Researcher: The target is a DUF1330 domain-containing protein from Rhodobacterales: MTAYAMVTITVTDPDKLAAYREVAGPAMAKHGVSPLAVSGDAQVIEGNGAAPNVTVILQFENREAALGWINDPEIAEVHKMRQAAGDSRIVLM

The starting antibody Fv is: VH: QVQLVQSGAEVKKPGASVKVSCKASGYTFEDYDTNWMRQAPGQGLEWMGWIESLFKHTTYADKFQGRVTFTLDTSISTAYMELSRLRSDDTAVYYCARSGYFSPSYFNYWGQGTLVTVSS VL: DVVMTQSPLSLPVTLGQPASISCRSSQSHKSKLAKLLLHWYLQKPGQSPQLLIYLVSKRASGVPDRFSGSGSGTDFTLKISRVEAEDVGVYYCMQSLRGRRTFGQGTKLEIK

Computed backbone of the complex, before any changes:
């Protein structure tokens, strides 16, 4: 069953984000992860708080693939690069 | 559909500057990045650098550092490349190309190219 | 910095025969993932370049399965299993290393 995740990043270091972006694609491809939507201009239309700088909808073949991607020790450094670029949150749907 | 349309051919004298535009359509311009390449007559492709739309972060290839500037006008979904102090060996076709947010290293949508001729 | 060397630079091929193009980088990535940042483009006569293969071996949308890419480290290969007339043009490899992109010199494929 196809799975999805919502990603939000409040960016504190744009240079680290750029470095992460260079290797994010290969890390996603290893696990068949597809970015369905990316926005740098998200707008709050309901609720409190500021919009994050970056929002992403990710698609996975299934929930096992999503957990495989986030927990793969061979790409753990890539996930740490993303976390170093800002306040990163991923919610698996 | 995704389309990149560049400004028309230009003829310049040595020492002048040129500004090439690249107008995007079919996608949210701010969510993708723009790369610039050139190709001298009878020669291969050469990467000049790129500009990130979100933070307008630029990277210039060393050969062009100090002579090239990339800018964006997001209100009209347009990227610009300006090359200054032109020389005859800057005669080339200049291309813009879009890269994806998580795939910044390869370019699947290219403009049609802009011939810039530098001659006395 | 990085030098990308393609071989051969000129490749005359008989229709229906296989073709192979090699691309060698002067530097290897230290990261296993960054080693995958090698791509191939085809520029047909009078056209803009078009993406052919990305991440070493993945075919871009609409690219026929007679095209395949392989390689690792510093050595990469593009293969065409059976050359067709529409395959004429100049093939470029391109590597991303430390946020910078470098094209090879190009390989001109012609029908003899």
């Amino acid at each position: 069953m196809t799975a999805y995740a919502m990603v939000t990043i409040t960016v504190t270091d744009p240079d680290k984000l750029a470095a992460y972006r260079e290797v994010a694609g290969p890390a996603m491809a290893k696990h068949g992860v597809s970015p369905l939507a990316v926005s740098g201009d998200a707008q709050v239309i309901e609720g409190n708080g500021a919009a994050p700088n970056v929002t992403v909808i990710l698609q996975f073949e299934n929930r096992e693939a999503a957990l495989g991607w986030i927990n793969d020790p061979e790409i753990a450094e890539v996930h740490k690069m993303r976390q170093a670029a800002g306040d990163s949150r991923i919610v698996l749907m | 559909q995704v389309q990149l349309v560049q400004s028309g051919a230009e003829v310049k004298k040595p020492g002048a500057s040129v500004k090439v535009s690249c107008k995007a359509s079919g996608y949210t311009f701010e969510d993708y990045d723009t790369n610039w390449m050139r190709q001298a007559p009878g020669q291969g492709l050469e990467w000049m650098g790129w500009i990130e739309s979100l933070f307008k972060h630029t990277t210039y290839a060393d050969k062009f550092q100090g002579r090239v500037t990339f800018t964006l006008d997001t209100s009209i979904s347009t990227a610009y490349m300006e090359l200054s102090r032109l020389r005859s060996d800057d005669t080339a076709v200049y291309y813009c190309a879009r890269s994806g947010y998580f795939s910044p290293s390869y370019f699947n949508y290219w403009g049609q190219g802009t011939l810039v001729t530098v001659s006395s | 910095d990085v030098v990308m060397t393609q071989s051969p630079l000129s490749l005359p091929v008989t229709l229906g025969q296989p073709a192979s193009i090699s691309c060698r980088s002067s530097q290897s990535h230290k990261s296993k993932l960054a080693k995958l940042l090698l791509h191939w483009y085809l520029q047909k006569p009078g056209q803009s370049p078009q993406l052919l293969i990305y991440l070493v071996s993945k075919r871009a949308s609409g690219v026929p399965d007679r095209f395949s890419g392989s390689g690792s480290g510093t050595d990469f290969t593009l293969k065409i299993s059976r050359v067709e007339a529409e395959d004429v043009g100049v093939y470029y490899c391109m590597q991303s290393l430390r946020g910078r992109r470098t094209f090879g010199q190009g390989t001109k494929l012609e029908i003899k």

Where do they meet?

Modeller: At a site combining charged and hydrophobic patches. Numbering is sequential along each chain; antibody residues are marked heavy or light, and unmarked residues are the target's. Heavy D33 and heavy E52 form salt bridges with R21, while light R101 pairs with E22. Heavy Y101 and heavy F102, in CDR-H3, cover the nonpolar surface around V38, and light-chain leucines rest on P26. All structures and binding effects here are computed, not measured.

Researcher: What does light L33N/K58H/G99V do?

Modeller: It is predicted to be neutral, so the starting design remains the template, the best so far. Light N33 trades P26, A27 and I75 for V23 and V78, light H58 loses a marginal contact, and light V99 adds packing on A18, A19 and E22. The heavy E52 salt bridge disappears, so gains and losses may cancel.

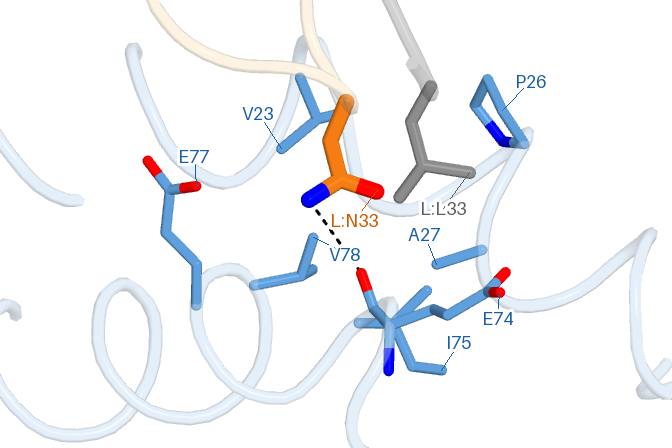
Light L33N near V23, P26 and V78, with the old side chain gray, the new one orange and target residues blue. These views use one predicted model apiece and draw its polar contacts as dashes; the description keeps to bonds found in a majority of the models.

Researcher: And heavy H57R/Y101L?

Modeller: This mutant is predicted to be beneficial and becomes the template. Where histidine hydrogen-bonds to D15, heavy R57 forms a salt bridge and also bonds to the P14 backbone. Heavy L101 keeps R21 and V38 but loses V54. The new charge pair is a plausible cause, though neither mutation is tested alone.

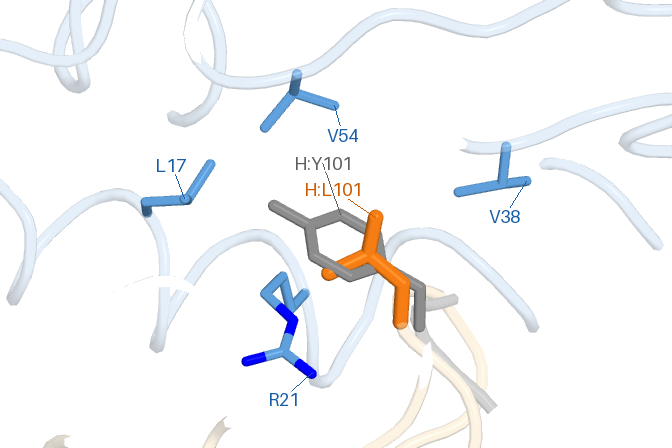
Heavy Y101L beside L17, R21, V38 and V54.

Researcher: What about heavy D31E with light L33I?

Modeller: The pair is predicted to be deleterious. In the template, heavy D31 hydrogen-bonds to the G40 backbone; the longer glutamate lies against V38 instead. Light I33 exchanges A27 for V23. The lost hydrogen bond may contribute.

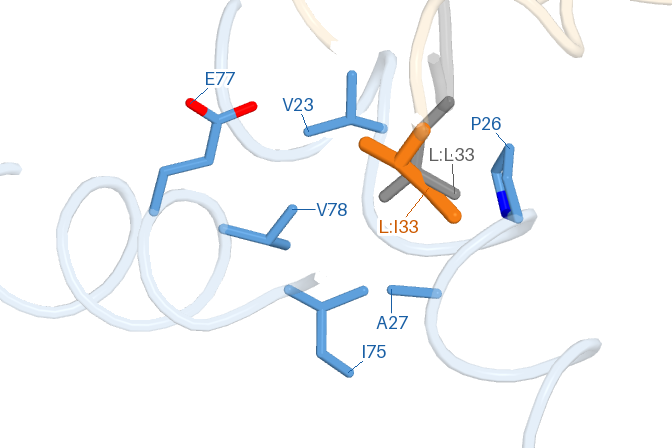
Light L33I beside V23, P26, A27 and I75.

Researcher: Heavy R57L with light R101N?

Modeller: That is predicted to be strongly deleterious, and the antibody cannot be placed reliably. The template's arginines pair with D15 and E22, so removing both positive charges probably leaves those acids without partners.

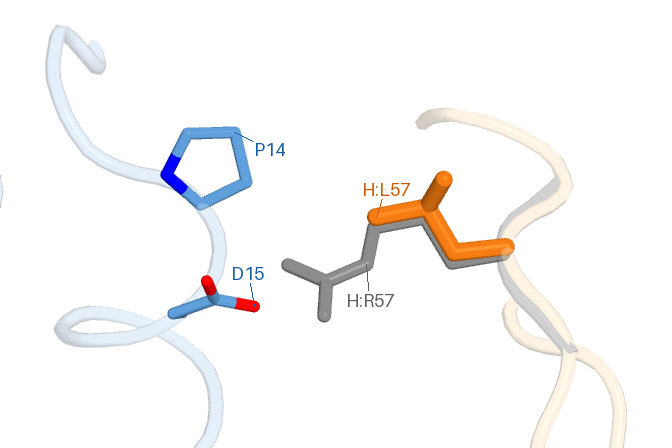
Heavy R57L overlaid on the template's pose, near P14 and D15.

Researcher: How does heavy E30N/L54I/L101W fare?

Modeller: The prediction is beneficial, and all three carry forward. Heavy N30 replaces a like-charge encounter with D41 by a hydrogen bond. Heavy I54 still rests on G40. The broad ring of heavy W101 adds L17 and V54 to the leucine's contacts. Relieved repulsion and fuller packing could both help, despite the loss of heavy D31's bond to G40.

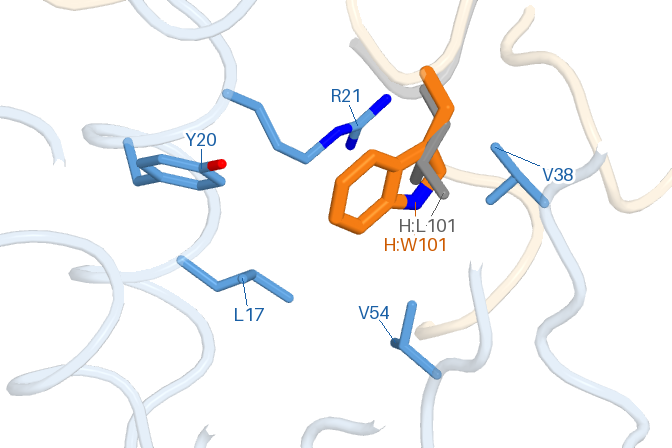
Heavy L101W among L17, Y20, R21, V38 and V54.

Researcher: What happens with heavy E52D/W101Y?

Modeller: A neutral effect is predicted, and the template stays. Heavy D52 preserves the salt bridge to R21. Heavy Y101 gives up L17 and V54 but holds R21 and V38. A shorter acid and a smaller aromatic seem tolerable together.

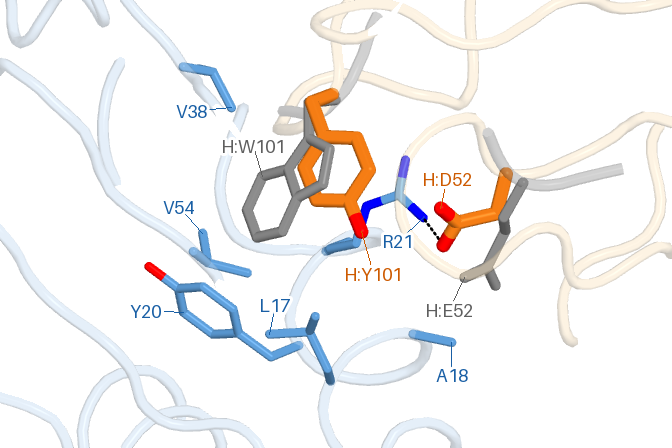
Heavy E52D/W101Y near L17, R21, V38 and V54.

Researcher: And heavy F102Y/S105N with light L33Y?

Modeller: This too is predicted to be neutral. Heavy Y102 retains the phenylalanine's packing but loses its backbone hydrogen bond to G25. Heavy N105 hydrogen-bonds to E22, which serine only grazes, while light Y33 lets go of A27 and I75. These changes may offset one another.

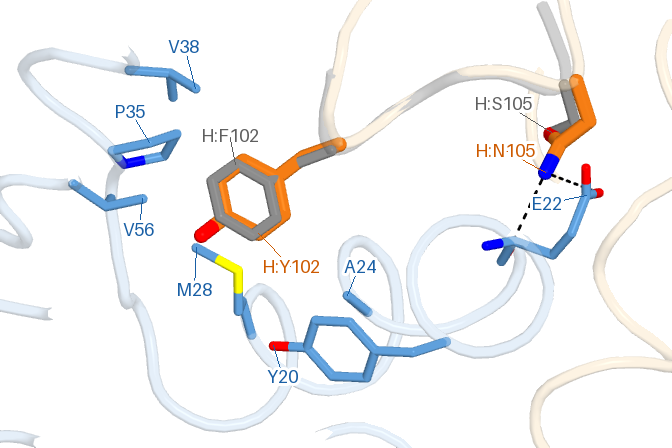
Heavy F102Y/S105N with E22, A24, M28, P35, V38 and V56.

Researcher: Heavy N30V/D31Y/F55V?

Modeller: The mutant is predicted to be deleterious. Heavy V30 has no amide to bond with D41, and heavy V55 just brushes L17, whereas phenylalanine covers V11 and L17. Heavy Y31 makes firmer contact with V38, apparently too little compensation.

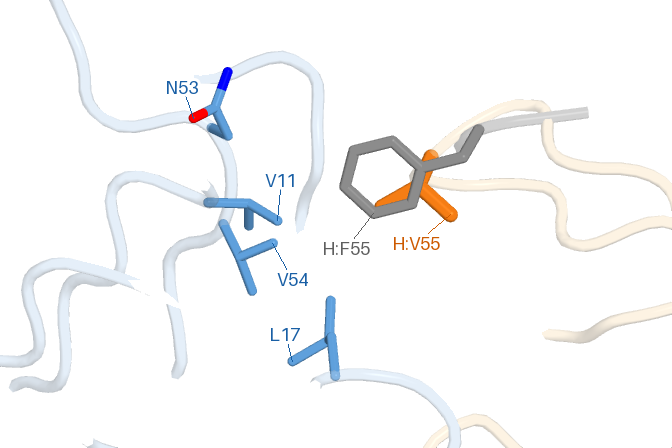
Heavy F55V near V11, L17, N53 and V54.

Researcher: What does heavy D33E/W101E/S105R give?

Modeller: A strongly deleterious prediction, with no dependable structure of the complex. Glutamate at heavy 101 would put a charge where tryptophan covers L17, V38 and V54. Lengthening heavy D33 might also disturb its bridge to R21, and heavy R105 adds bulk near E22. Their effects cannot be separated.

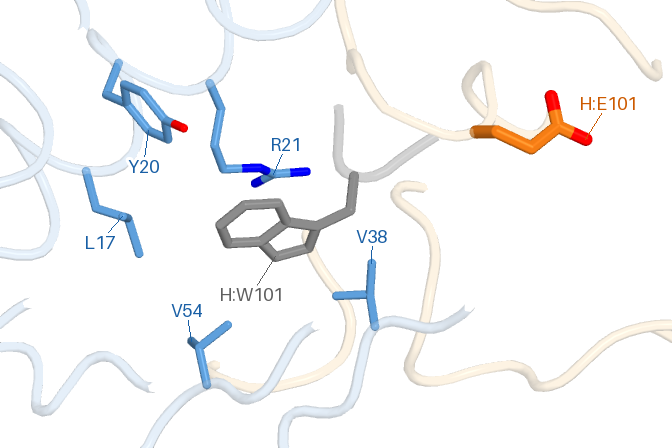
Heavy W101E superimposed on the template's pose, among L17, R21, V38 and V54.

Researcher: How about heavy D31Y/W101Q?

Modeller: It is predicted to be strongly deleterious. Heavy Y31 gains packing on A37 and V38, but heavy Q101 keeps none of the tryptophan's contacts, even the backbone hydrogen bond to R21. Heavy D31Y also occurs in an earlier, less damaging mutant, which suggests that polar glutamine suits this hydrophobic patch poorly.

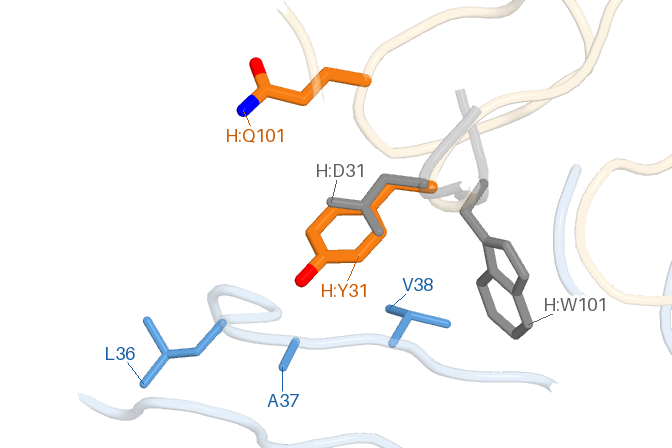
Heavy D31Y/W101Q near L36, A37 and V38, with the template laid onto the mutant's pose.

Researcher: And heavy E52Y/W101E?

Modeller: Again the predicted effect is strongly deleterious, and the binding geometry is uncertain. Judging from the template, the pair removes both an acidic partner of R21 and the ring that packs against it.

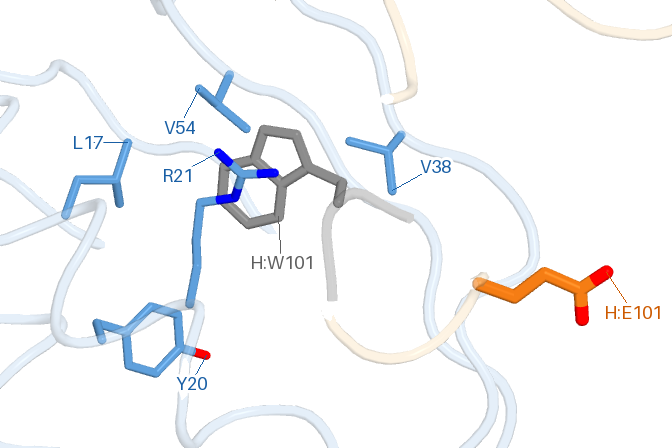
Heavy W101E placed on the template's pose, beside L17, Y20, R21 and V38.

Researcher: What of heavy D31E/R57E/W101R?

Modeller: These mutations are predicted to be strongly deleterious, leaving no trustworthy pose to inspect. Heavy E57 would face D15 with a like charge, and heavy R101 would bring positive charge beside R21 and its nonpolar neighbours. Heavy D31 has little contact in the template, so its part is unclear.

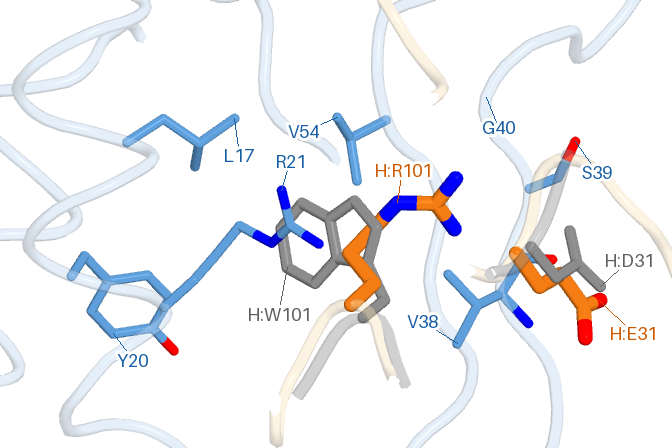
Heavy D31E/W101R with L17, R21, V38, S39 and G40.

Researcher: Heavy E52Y/I54S/S105R?

Modeller: The combination is predicted to be strongly deleterious. Heavy Y52 touches R21 but cannot form the salt bridge, and the small heavy S54 hardly reaches G40. Heavy N30 also loses its hydrogen bond to D41. Heavy R105 gains a salt bridge and a backbone hydrogen bond with E22, a reminder that attractive new contacts need not outweigh losses elsewhere.

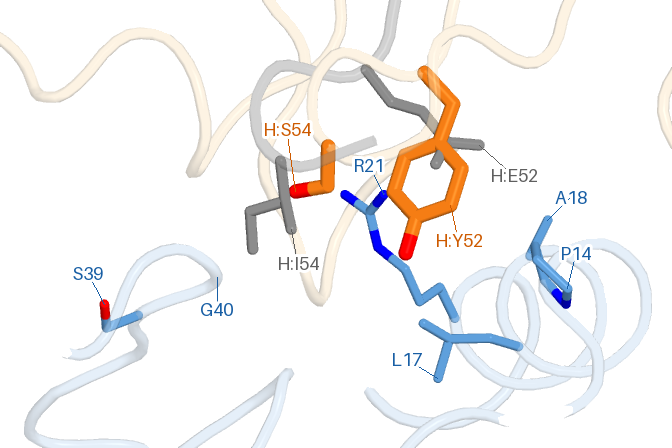
Heavy E52Y/I54S near L17, R21, S39 and G40.

Researcher: What follows from heavy R57Y/S105N with light G99Y?

Modeller: A deleterious effect is predicted. Heavy Y57 lies against D15 and A18 without the arginine's charge pairing. Heavy N105 adds hydrogen bonds to E22, and light Y99 adds packing on A19 and E22. The missing D15 salt bridge is a likely cost, though heavy F55 also loses L17.

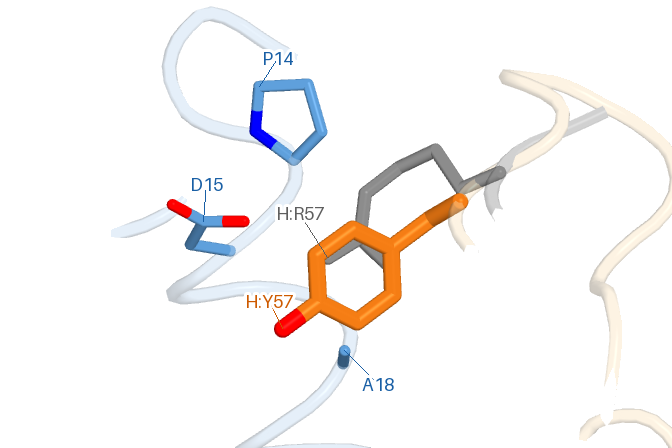
Heavy R57Y beside P14, D15 and A18.

Researcher: And heavy N30T/F55L with light L33I?

Modeller: This mutant is predicted to be neutral and is not kept. Heavy T30 loses D41, heavy L55 shifts from V11 and L17 to P14, and light I33 matches the leucine's contacts. Heavy W50 gains packing on R21. The contacts do not clearly explain why losing the D41 bond is tolerated.

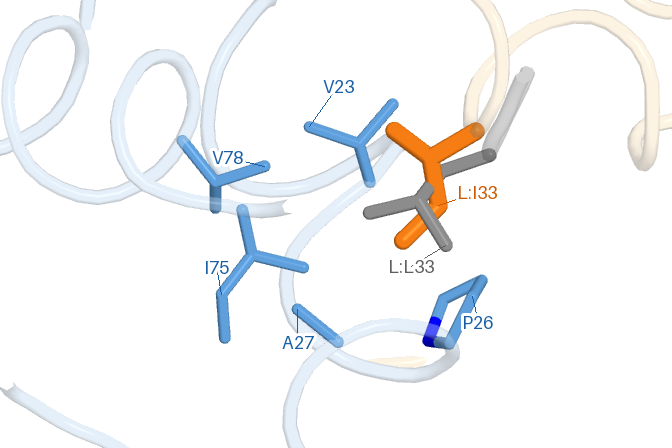
Light L33I among V23, P26, A27 and I75.

Researcher: What about heavy F55L with light S96G?

Modeller: Together they are predicted to be beneficial, and both enter the template. Heavy L55 again moves to P14, and heavy R57 regains its bond to the P14 backbone while losing packing on D15. Light G96 gives up the serine's hydrogen bond to E22. These contacts offer no clear explanation, and since heavy F55L also appears in a neutral mutant, it cannot take sole credit.

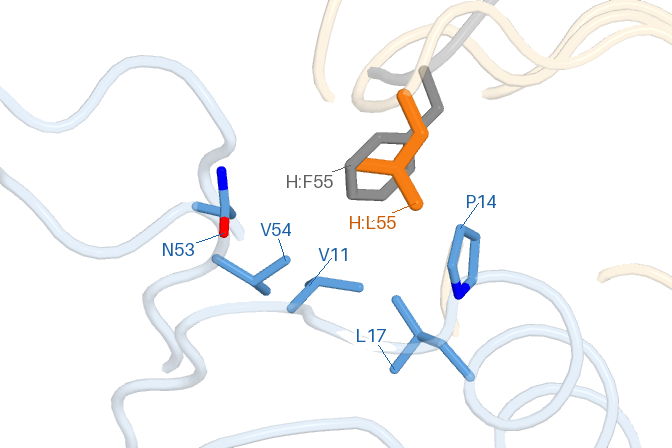
Heavy F55L near V11, P14 and L17.

Researcher: Which design is best overall?

Modeller: The one carrying heavy E30N/L54I/F55L/H57R/Y101W and light S96G. Its predicted binding is far better than the starting design's, with a confidently modelled interface. Its sequence is: VH: QVQLVQSGAEVKKPGASVKVSCKASGYTFNDYDTNWMRQAPGQGLEWMGWIESILKRTTYADKFQGRVTFTLDTSISTAYMELSRLRSDDTAVYYCARSGWFSPSYFNYWGQGTLVTVSS VL: DVVMTQSPLSLPVTLGQPASISCRSSQSHKSKLAKLLLHWYLQKPGQSPQLLIYLVSKRASGVPDRFSGSGSGTDFTLKISRVEAEDVGVYYCMQGLRGRRTFGQGTKLEIK

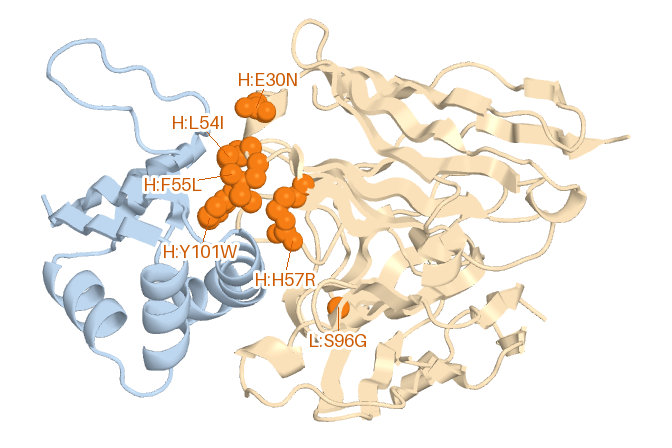
The whole final complex, with the target pale blue, the antibody pale orange and side chains that differ from the start as orange spheres.

Researcher: What does this target want from a binder?

Modeller: The predictions favor a hydrophobic centre flanked by matched charges, although every mutant combines mutations, so individual preferences are inferred. Heavy 101 suits a large hydrophobic side chain against L17, R21, V38 and V54: tryptophan in the best design, with tyrosine and leucine also workable. Heavy 102 supplies an aromatic ring for A24, M28, P35, V38 and V56.

Around them, the favored arrangement has acids at heavy 33 and heavy 52 for R21, arginine at heavy 57 for D15, arginine at light 101 for E22, and an uncharged polar residue at heavy 30 beside D41. Leucine or isoleucine at heavy 54 covers G40, and leucine at heavy 55 covers P14, while light 33 appears more permissive.

The predictions argue against charged residues or glutamine at heavy 101, against shrinking heavy 54 to serine or heavy 55 to valine, and against removing the charged partners of D15, R21 or E22. Extra contacts to E22 from heavy 105 or light 99 bring no predicted net gain in any combination tried.